The target is an antibiotic biosynthesis monooxygenase family protein from Sporolactobacillaceae, possibly just one domain of it.

Target sequence: MFVTNACFEVDKAGEDRLKAKARKNEQDIQGASGLVSYECWRTDHKDTIEYVFVSKWEKQDHFKAWISRDAHVEEHKARRQRKKESGVEPQYPFKKTLRFYEVVEPDQTEQV

Starting nanobody, numbered sequentially: EVQLVESGGGLVQAGGSLRLSCVASGIGFFLSGGAWYRQPPGNERDWVATIRKSKIQYADSVKGRFTVSRDNAKNTLYLQMNSLEPEDTATYYCWDEVLWIWGQGTLVTVSS

The two are predicted to dock like this:
Amino acid sequence: MFVTNACFEVDKAGEDRLKAKARKNEQDIQGASGLVSYECWRTDHKDTIEYVFVSKWEKQDHFKAWISRDAHVEEHKARRQRKKESGVEPQYPFKKTLRFYEVVEPDQTEQV
Amino acid sequence: EVQLVESGGGLVQAGGSLRLSCVASGIGFFLSGGAWYRQPPGNERDWVATIRKSKIQYADSVKGRFTVSRDNAKNTLYLQMNSLEPEDTATYYCWDEVLWIWGQGTLVTVSS
């Protein structure tokens, strides 16, 4: 199994946008092929808020297919926004860290 | 962990050239889109160029001077900067539109 950990950190003033992103992600990821589970975690820091999107997939290729579709949708939205405003979106609102994992099965051949 | 690492920044005279590189590490992954942004000292981060499959777009301020390209075999995104002007002075960031991650940046300083 393949696991993704996407951590987003924002100033407290930006939390509402991150909440909206979390709700949209939960809606969009439902029914995705090969999705095993999806969770969103939240914690406070001194001056920032952290959200962690954790998704588990049967195979890495399921994740690649899903993220490529989502990025295509975001690409069209971002391009339309740039044309209207004659510029780039305001400074990126999130500090993002992305990590990938494989699920490790317990070692069934070694004993304590 | 997934990281983008920029290199090739430095000090250059006006009219000079630099080539920036961005290498994805961890998973080696530029799907269908990558982009360059820049942040001038004391200003917001501005869009510079985007490359998607066969579609390439540039900000008006850099058209004809900058060229974005991609080497899939090396998993590397490039920005060739020619005819540099003092106004091009900035920290340059690469951006992965699929994974929504930034590089740490490389400083370009153009002296008159």

Nothing here was measured: every structure and every effect on binding is a prediction.

The first design put F29R and I101R into the starting template, and together they appeared to disfavor binding. The binder's Phe29 (CDR1) had lain against target Lys64, and its Ile101 (CDR3) against target Lys96 and Leu98. Arginines beside those lysines may have been repelled, but the complex could not be modeled reliably, and neither swap could be singled out.

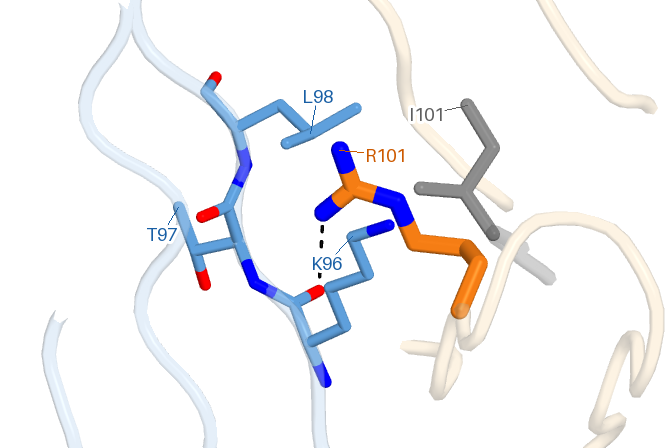
I101R beside target Lys96, Thr97 and Leu98, with the old side chain gray, the new one orange and target residues blue. In every panel, a dashed line is a polar contact in that particular model; the text counts only contacts that most of the models share.

Relative to the template, V98Y with W100E seemed to disfavor complex formation. In CDR3, Val98 had touched target Ile67 and Ala71, and Trp100 had rested on target Glu74 and Lys96. The pair added bulk at one site and charge at the other, and no dependable pose emerged to show which mattered.

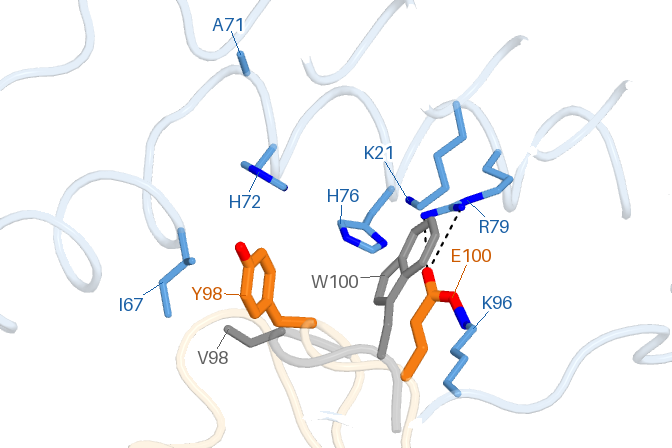
W100E and V98Y among target Lys21, Ile67, His72, His76 and Lys96.

Next came L99A, and the predicted hold on the target was looser. The binder's Leu99, in CDR3, had packed against Leu98 on a target strand and made a backbone hydrogen bond to target Lys96. The variant's placement was uncertain, but alanine probably left too little hydrophobic surface to anchor the loop.

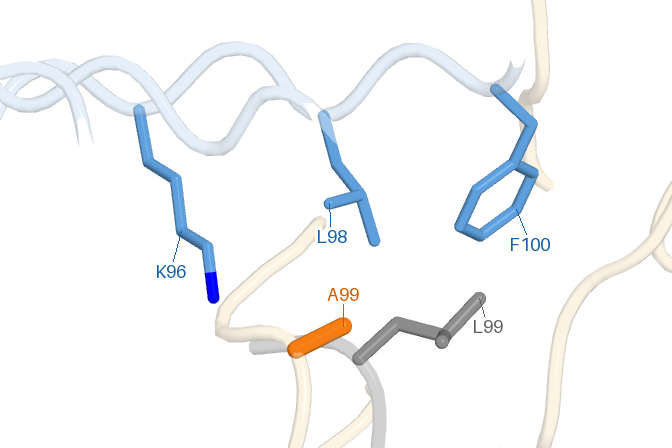
L99A near target Lys96, Leu98 and Phe100.

The modeling suggested that R52H plus I101D loosened binding. Arg52 in CDR2 had formed a salt bridge with target Glu75, though it also sat near the like-charged target Arg82. Histidine would likely give up that bridge, while aspartate at 101 would put charge beside target Leu98. Without a trustworthy pose, both remained guesses.

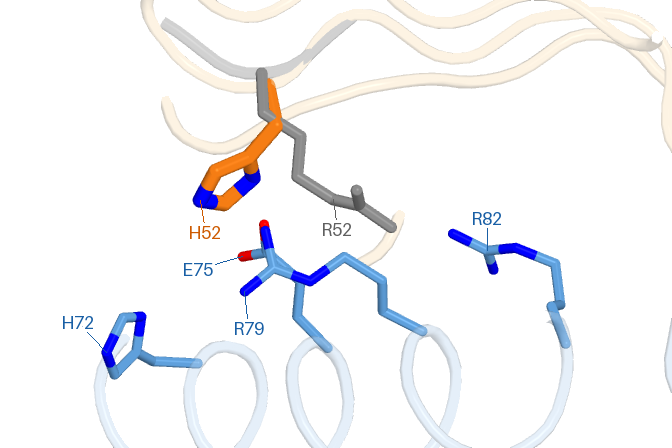
R52H, overlaid on the earlier design's pose, near target His72, Glu75, Arg79 and Arg82.

With W100E alone in place, predicted binding was stronger, and this design became the template. Where tryptophan had simply packed, Glu100 formed salt bridges with target Lys21 and Lys96 and hydrogen-bonded to target His76, a natural fit for an acid in a basic patch. The pose shifted, and binder Ile27 picked up target Phe2. In hindsight, V98Y was the likely liability in the earlier pair.

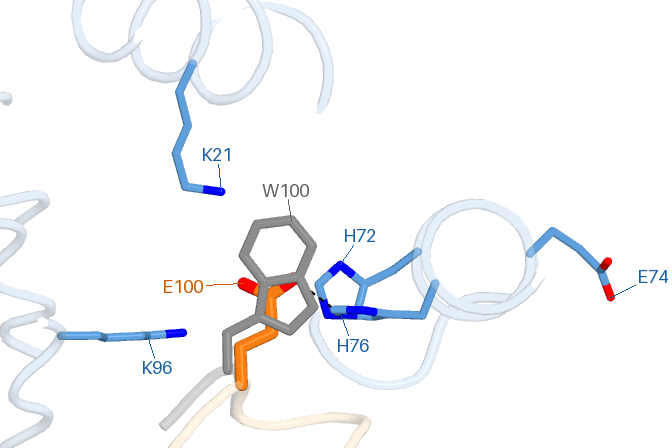
W100E with target Lys21, Glu74, His76 and Lys96.

Taken on its own, I27V appeared to be binding-neutral, so the template stayed. The shorter CDR1 side chain lost target Phe2 but kept target Phe100, suggesting that the Phe2 contact was worth little.

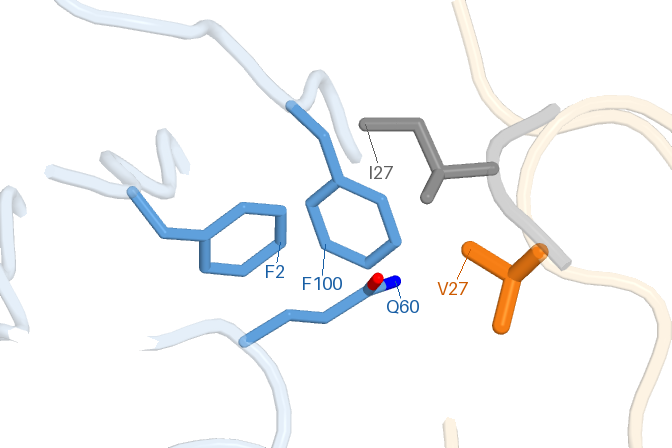
I27V near target Phe2, Gln60 and Phe100.

Q57E seemed to leave complex formation unaffected and was not kept. Gln57 in CDR2 had hydrogen-bonded to target Arg80. Glutamate could in principle pair with that arginine, but it found no lasting partner. The pose moved, and binder Ile27 traded target Phe2 for Lys64.

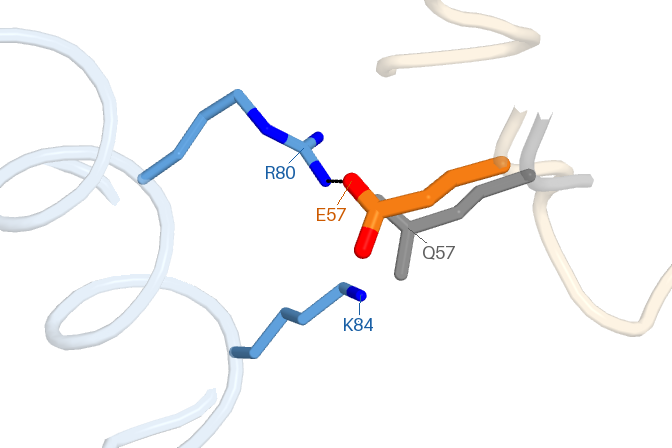
Q57E near target Arg80 and Lys84.

The next design combined I27R, R52S, V98T and E100D, and the predicted hold was neither tighter nor looser. In a shifted pose, binder Arg27 gained a salt bridge to target Glu102, and Thr98 lay against target Ile67 and Ser68. However, Ser52 only grazed target Lys77, where arginine had packed, and the shorter Asp100 exchanged the lysine bridges for one to target Arg80. Gains and losses may have canceled, and the template stood.

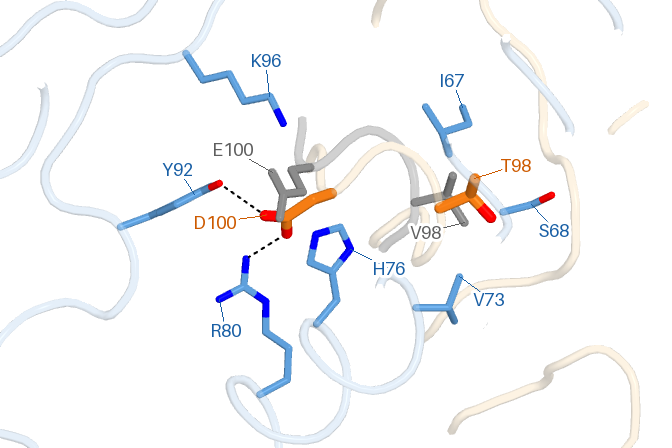
E100D and V98T with target Ile67, Ser68, His76, Arg80 and Lys96.

The modeled complex suggested that K55S did not change binding. Neither lysine nor serine at this CDR2 position touched the target consistently, which fit the outcome, and the swap was set aside.

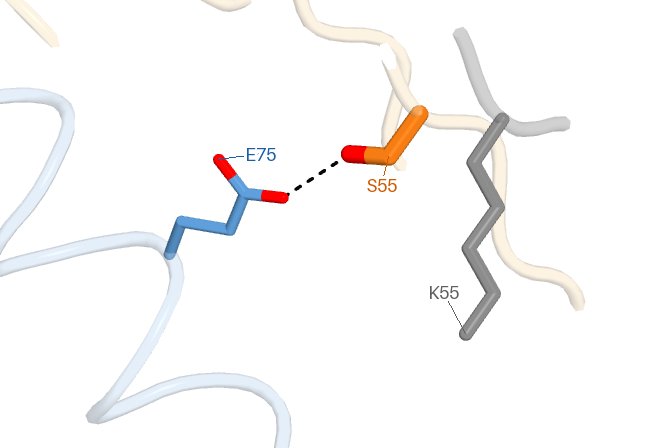
K55S near target Glu75.

With F29W, R52F, W95D and I101D in place, predicted binding was far weaker. Binder Phe29, Arg52 and Ile101 had rested on target Lys64, Lys77 and Lys96, respectively, while Trp95 in CDR3 had no stable contact. No credible pose remained to apportion blame, though this was another losing design that put a charge at 101.

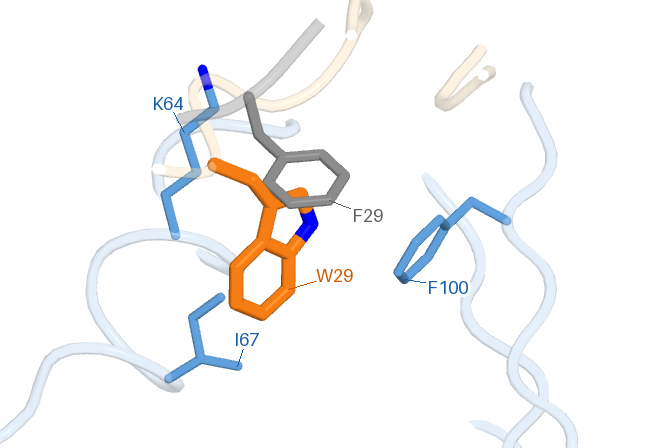
F29W near target Lys64, Ile67 and Phe100.

Taken on its own, L99F appeared to disfavor binding. Leucine had fitted against target Leu98, with its backbone bonded to target Lys96, whereas the phenylalanine variant could not be placed with any certainty. Since alanine had also lost, the site seemed to need a particular size and shape as well as hydrophobicity.

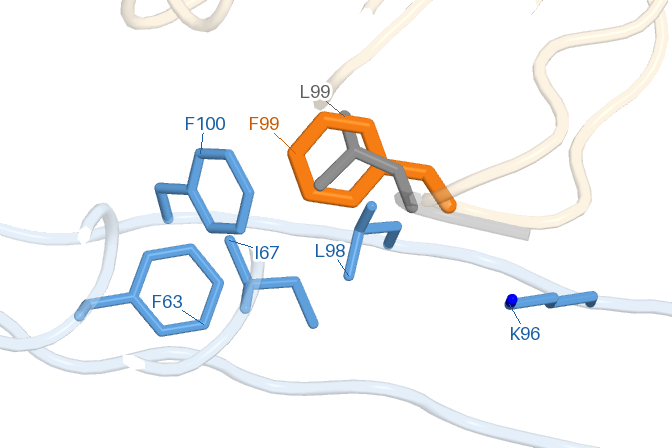
L99F among target Phe63, Ile67, Lys96, Leu98 and Phe100.

Relative to the template, R52I, K55S, Q57E and V98F together seemed to favor complex formation, and all were carried forward. Binder Ile52 spread across the helical target residues Val73, His76 and Lys77, where arginine had reached only Lys77. Phe98 kept valine's contact with target Ile67 and now also packed against His72, Val73 and His76, though the backbone bond to His72 went. Ser55 and Glu57 merely brushed the target. As the pose shifted, binder Trp47 reached target Arg80, Glu97 hydrogen-bonded to target His76, and Leu99 met target Phe63. K55S and Q57E had each been neutral, so better helix coverage from 52 and 98 was the likeliest explanation, although neither swap was isolated.

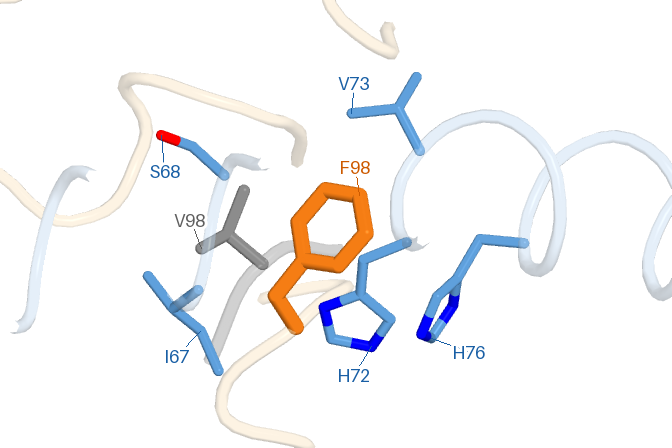
V98F with target Ile67, His72, Val73 and His76.

L99F was then tried on this new template, and the predicted hold was looser. Phenylalanine kept the same partners as leucine, target Phe63, Leu98 and Phe100, plus the backbone bond to Lys96. The contacts therefore did not explain the loss, though a rigid ring may have fitted less comfortably.

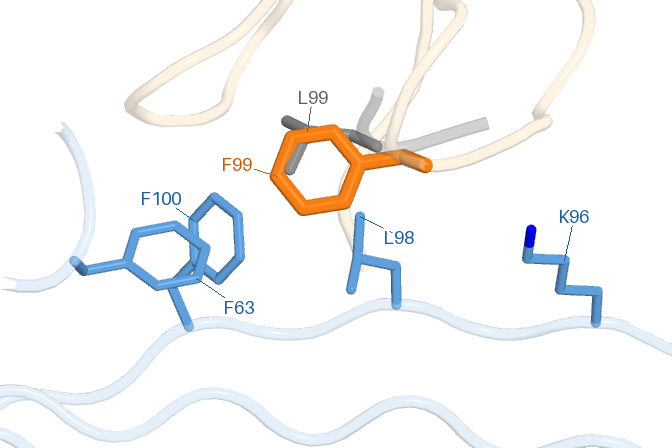
L99F with target Phe63, Lys96, Leu98 and Phe100.

The modeled complex suggested that S32Y with G34M, both in CDR1, tightened binding, and the pair joined the template. Tyr32 lay against target Ser68, as serine had, while position 34 still had no regular contact. Elsewhere, binder Phe30 reached target Lys64, Ser55 settled on target Lys77, and Tyr58 made a backbone hydrogen bond to target Lys84. The larger side chains may have helped indirectly by bracing the loops, but their shares could not be separated.

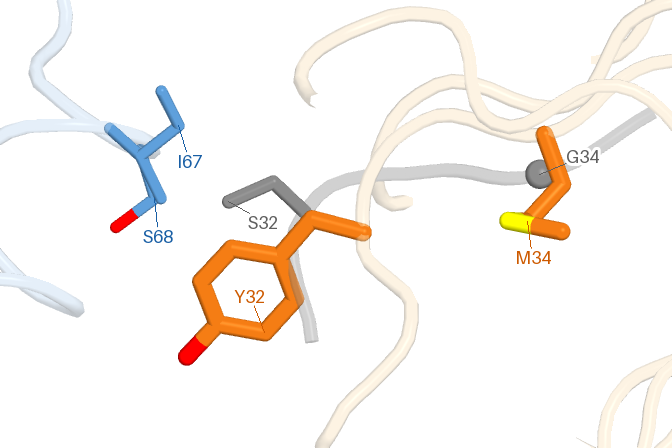
S32Y and G34M near target Ile67 and Ser68.

With L99W in place, predicted binding was far weaker. Leucine had nestled against target Phe63 and Leu98, and tryptophan yielded no convincing pose. The bigger ring probably overfilled a site where phenylalanine had already done poorly.

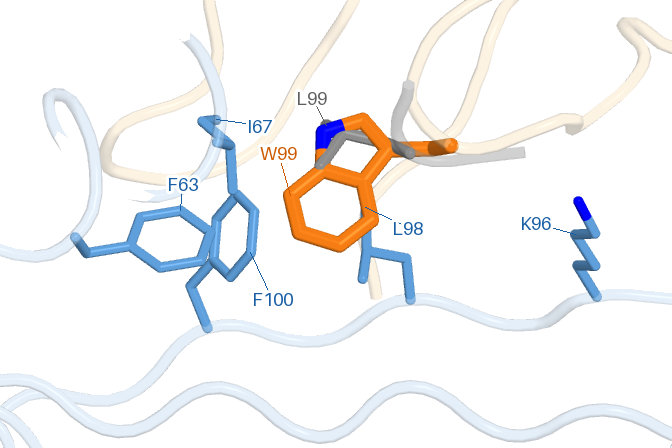
L99W among target Phe63, Ile67, Lys96, Leu98 and Phe100.

Taken on its own, F30L appeared to be binding-neutral and was not kept. The CDR1 leucine lost phenylalanine's contact with target Lys64, so that contact was probably dispensable.

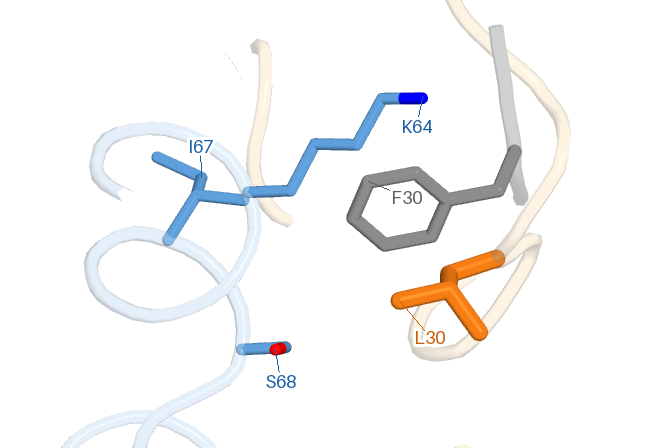
F30L near target Lys64, Ile67 and Ser68.

S54D seemed to favor complex formation and entered the template. Neither serine nor aspartate at this CDR2 position held a contact with the target, so direct interactions offered no explanation. Long-range attraction to the target's basic helix, or a steadier loop, might have contributed.

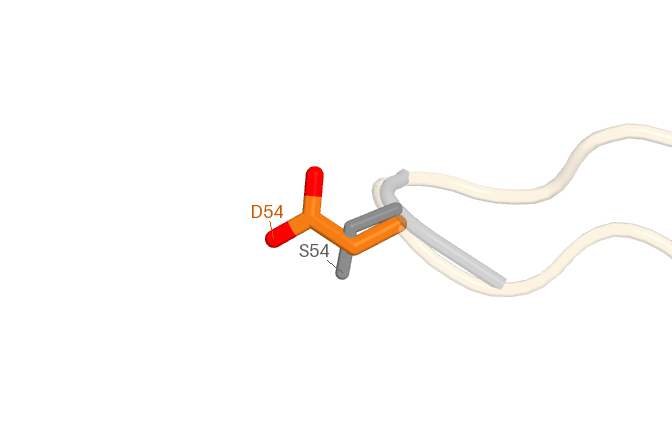
S54D, with no target residue close enough to draw.

Another design combined F29S, I52L, F98Y and L99Y, and the predicted hold was far looser. Binder Ser29 lost target Lys64, Leu52 left target His76 and Lys77 and only skimmed Val73, and Tyr98 kept target His72 but not Val73 or His76. Tyr99 retained leucine's partners, although aromatics had fared poorly there before. Thinner packing along the helices plausibly outweighed a few new contacts elsewhere, but no single swap could be blamed.

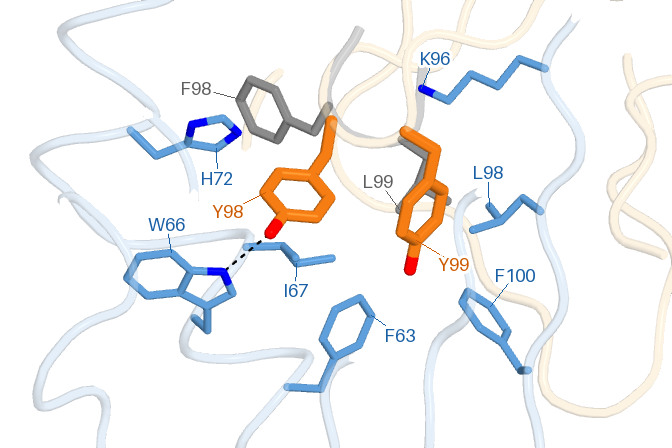
L99Y and F98Y with target Phe63, His72, Lys96, Leu98 and Phe100.

The best design overall carried S32Y, G34M, R52I, S54D, K55S, Q57E, V98F and W100E. It was predicted to bind far better than the starting nanobody, with moderate confidence in the modeled interface.

Its sequence: EVQLVESGGGLVQAGGSLRLSCVASGIGFFLYGMAWYRQPPGNERDWVATIIKDSIEYADSVKGRFTVSRDNAKNTLYLQMNSLEPEDTATYYCWDEFLEIWGQGTLVTVSS

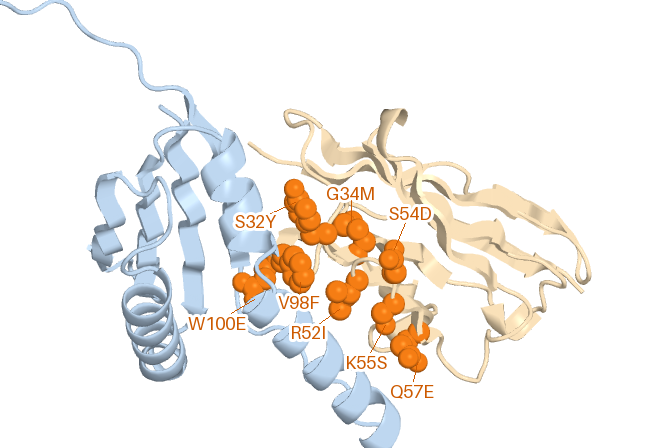
The whole final complex, with the target pale blue, the binder pale orange and side chains that differ from the start as orange spheres.

For this target, the predictions favored a CDR3 that joined snug hydrophobic packing to a well-placed acid. Binder position 99 wanted leucine against target Phe63, Leu98 and Phe100, with its backbone bonded to Lys96. Position 100 did best with glutamate, bridging target Lys21 and Lys96. Phe98 and Ile52, favored as part of a group, covered the target helix from His72 to Lys77.

Around that core, the best model used binder Val2 to pair with the target strand at Leu98, Phe29 to rest on target Lys64, and Trp47 and Glu57 to engage target Arg80 and Lys84. Tyr32 with Met34, and Asp54, were also favored, for less clear reasons, while positions 27, 30 and 55 tolerated smaller residues.

The clearest things to avoid were alanine or an aromatic at 99. Tyrosine at 98, a charge at 101 and replacements for Phe29 also appeared only in designs predicted to bind worse, though always alongside other swaps.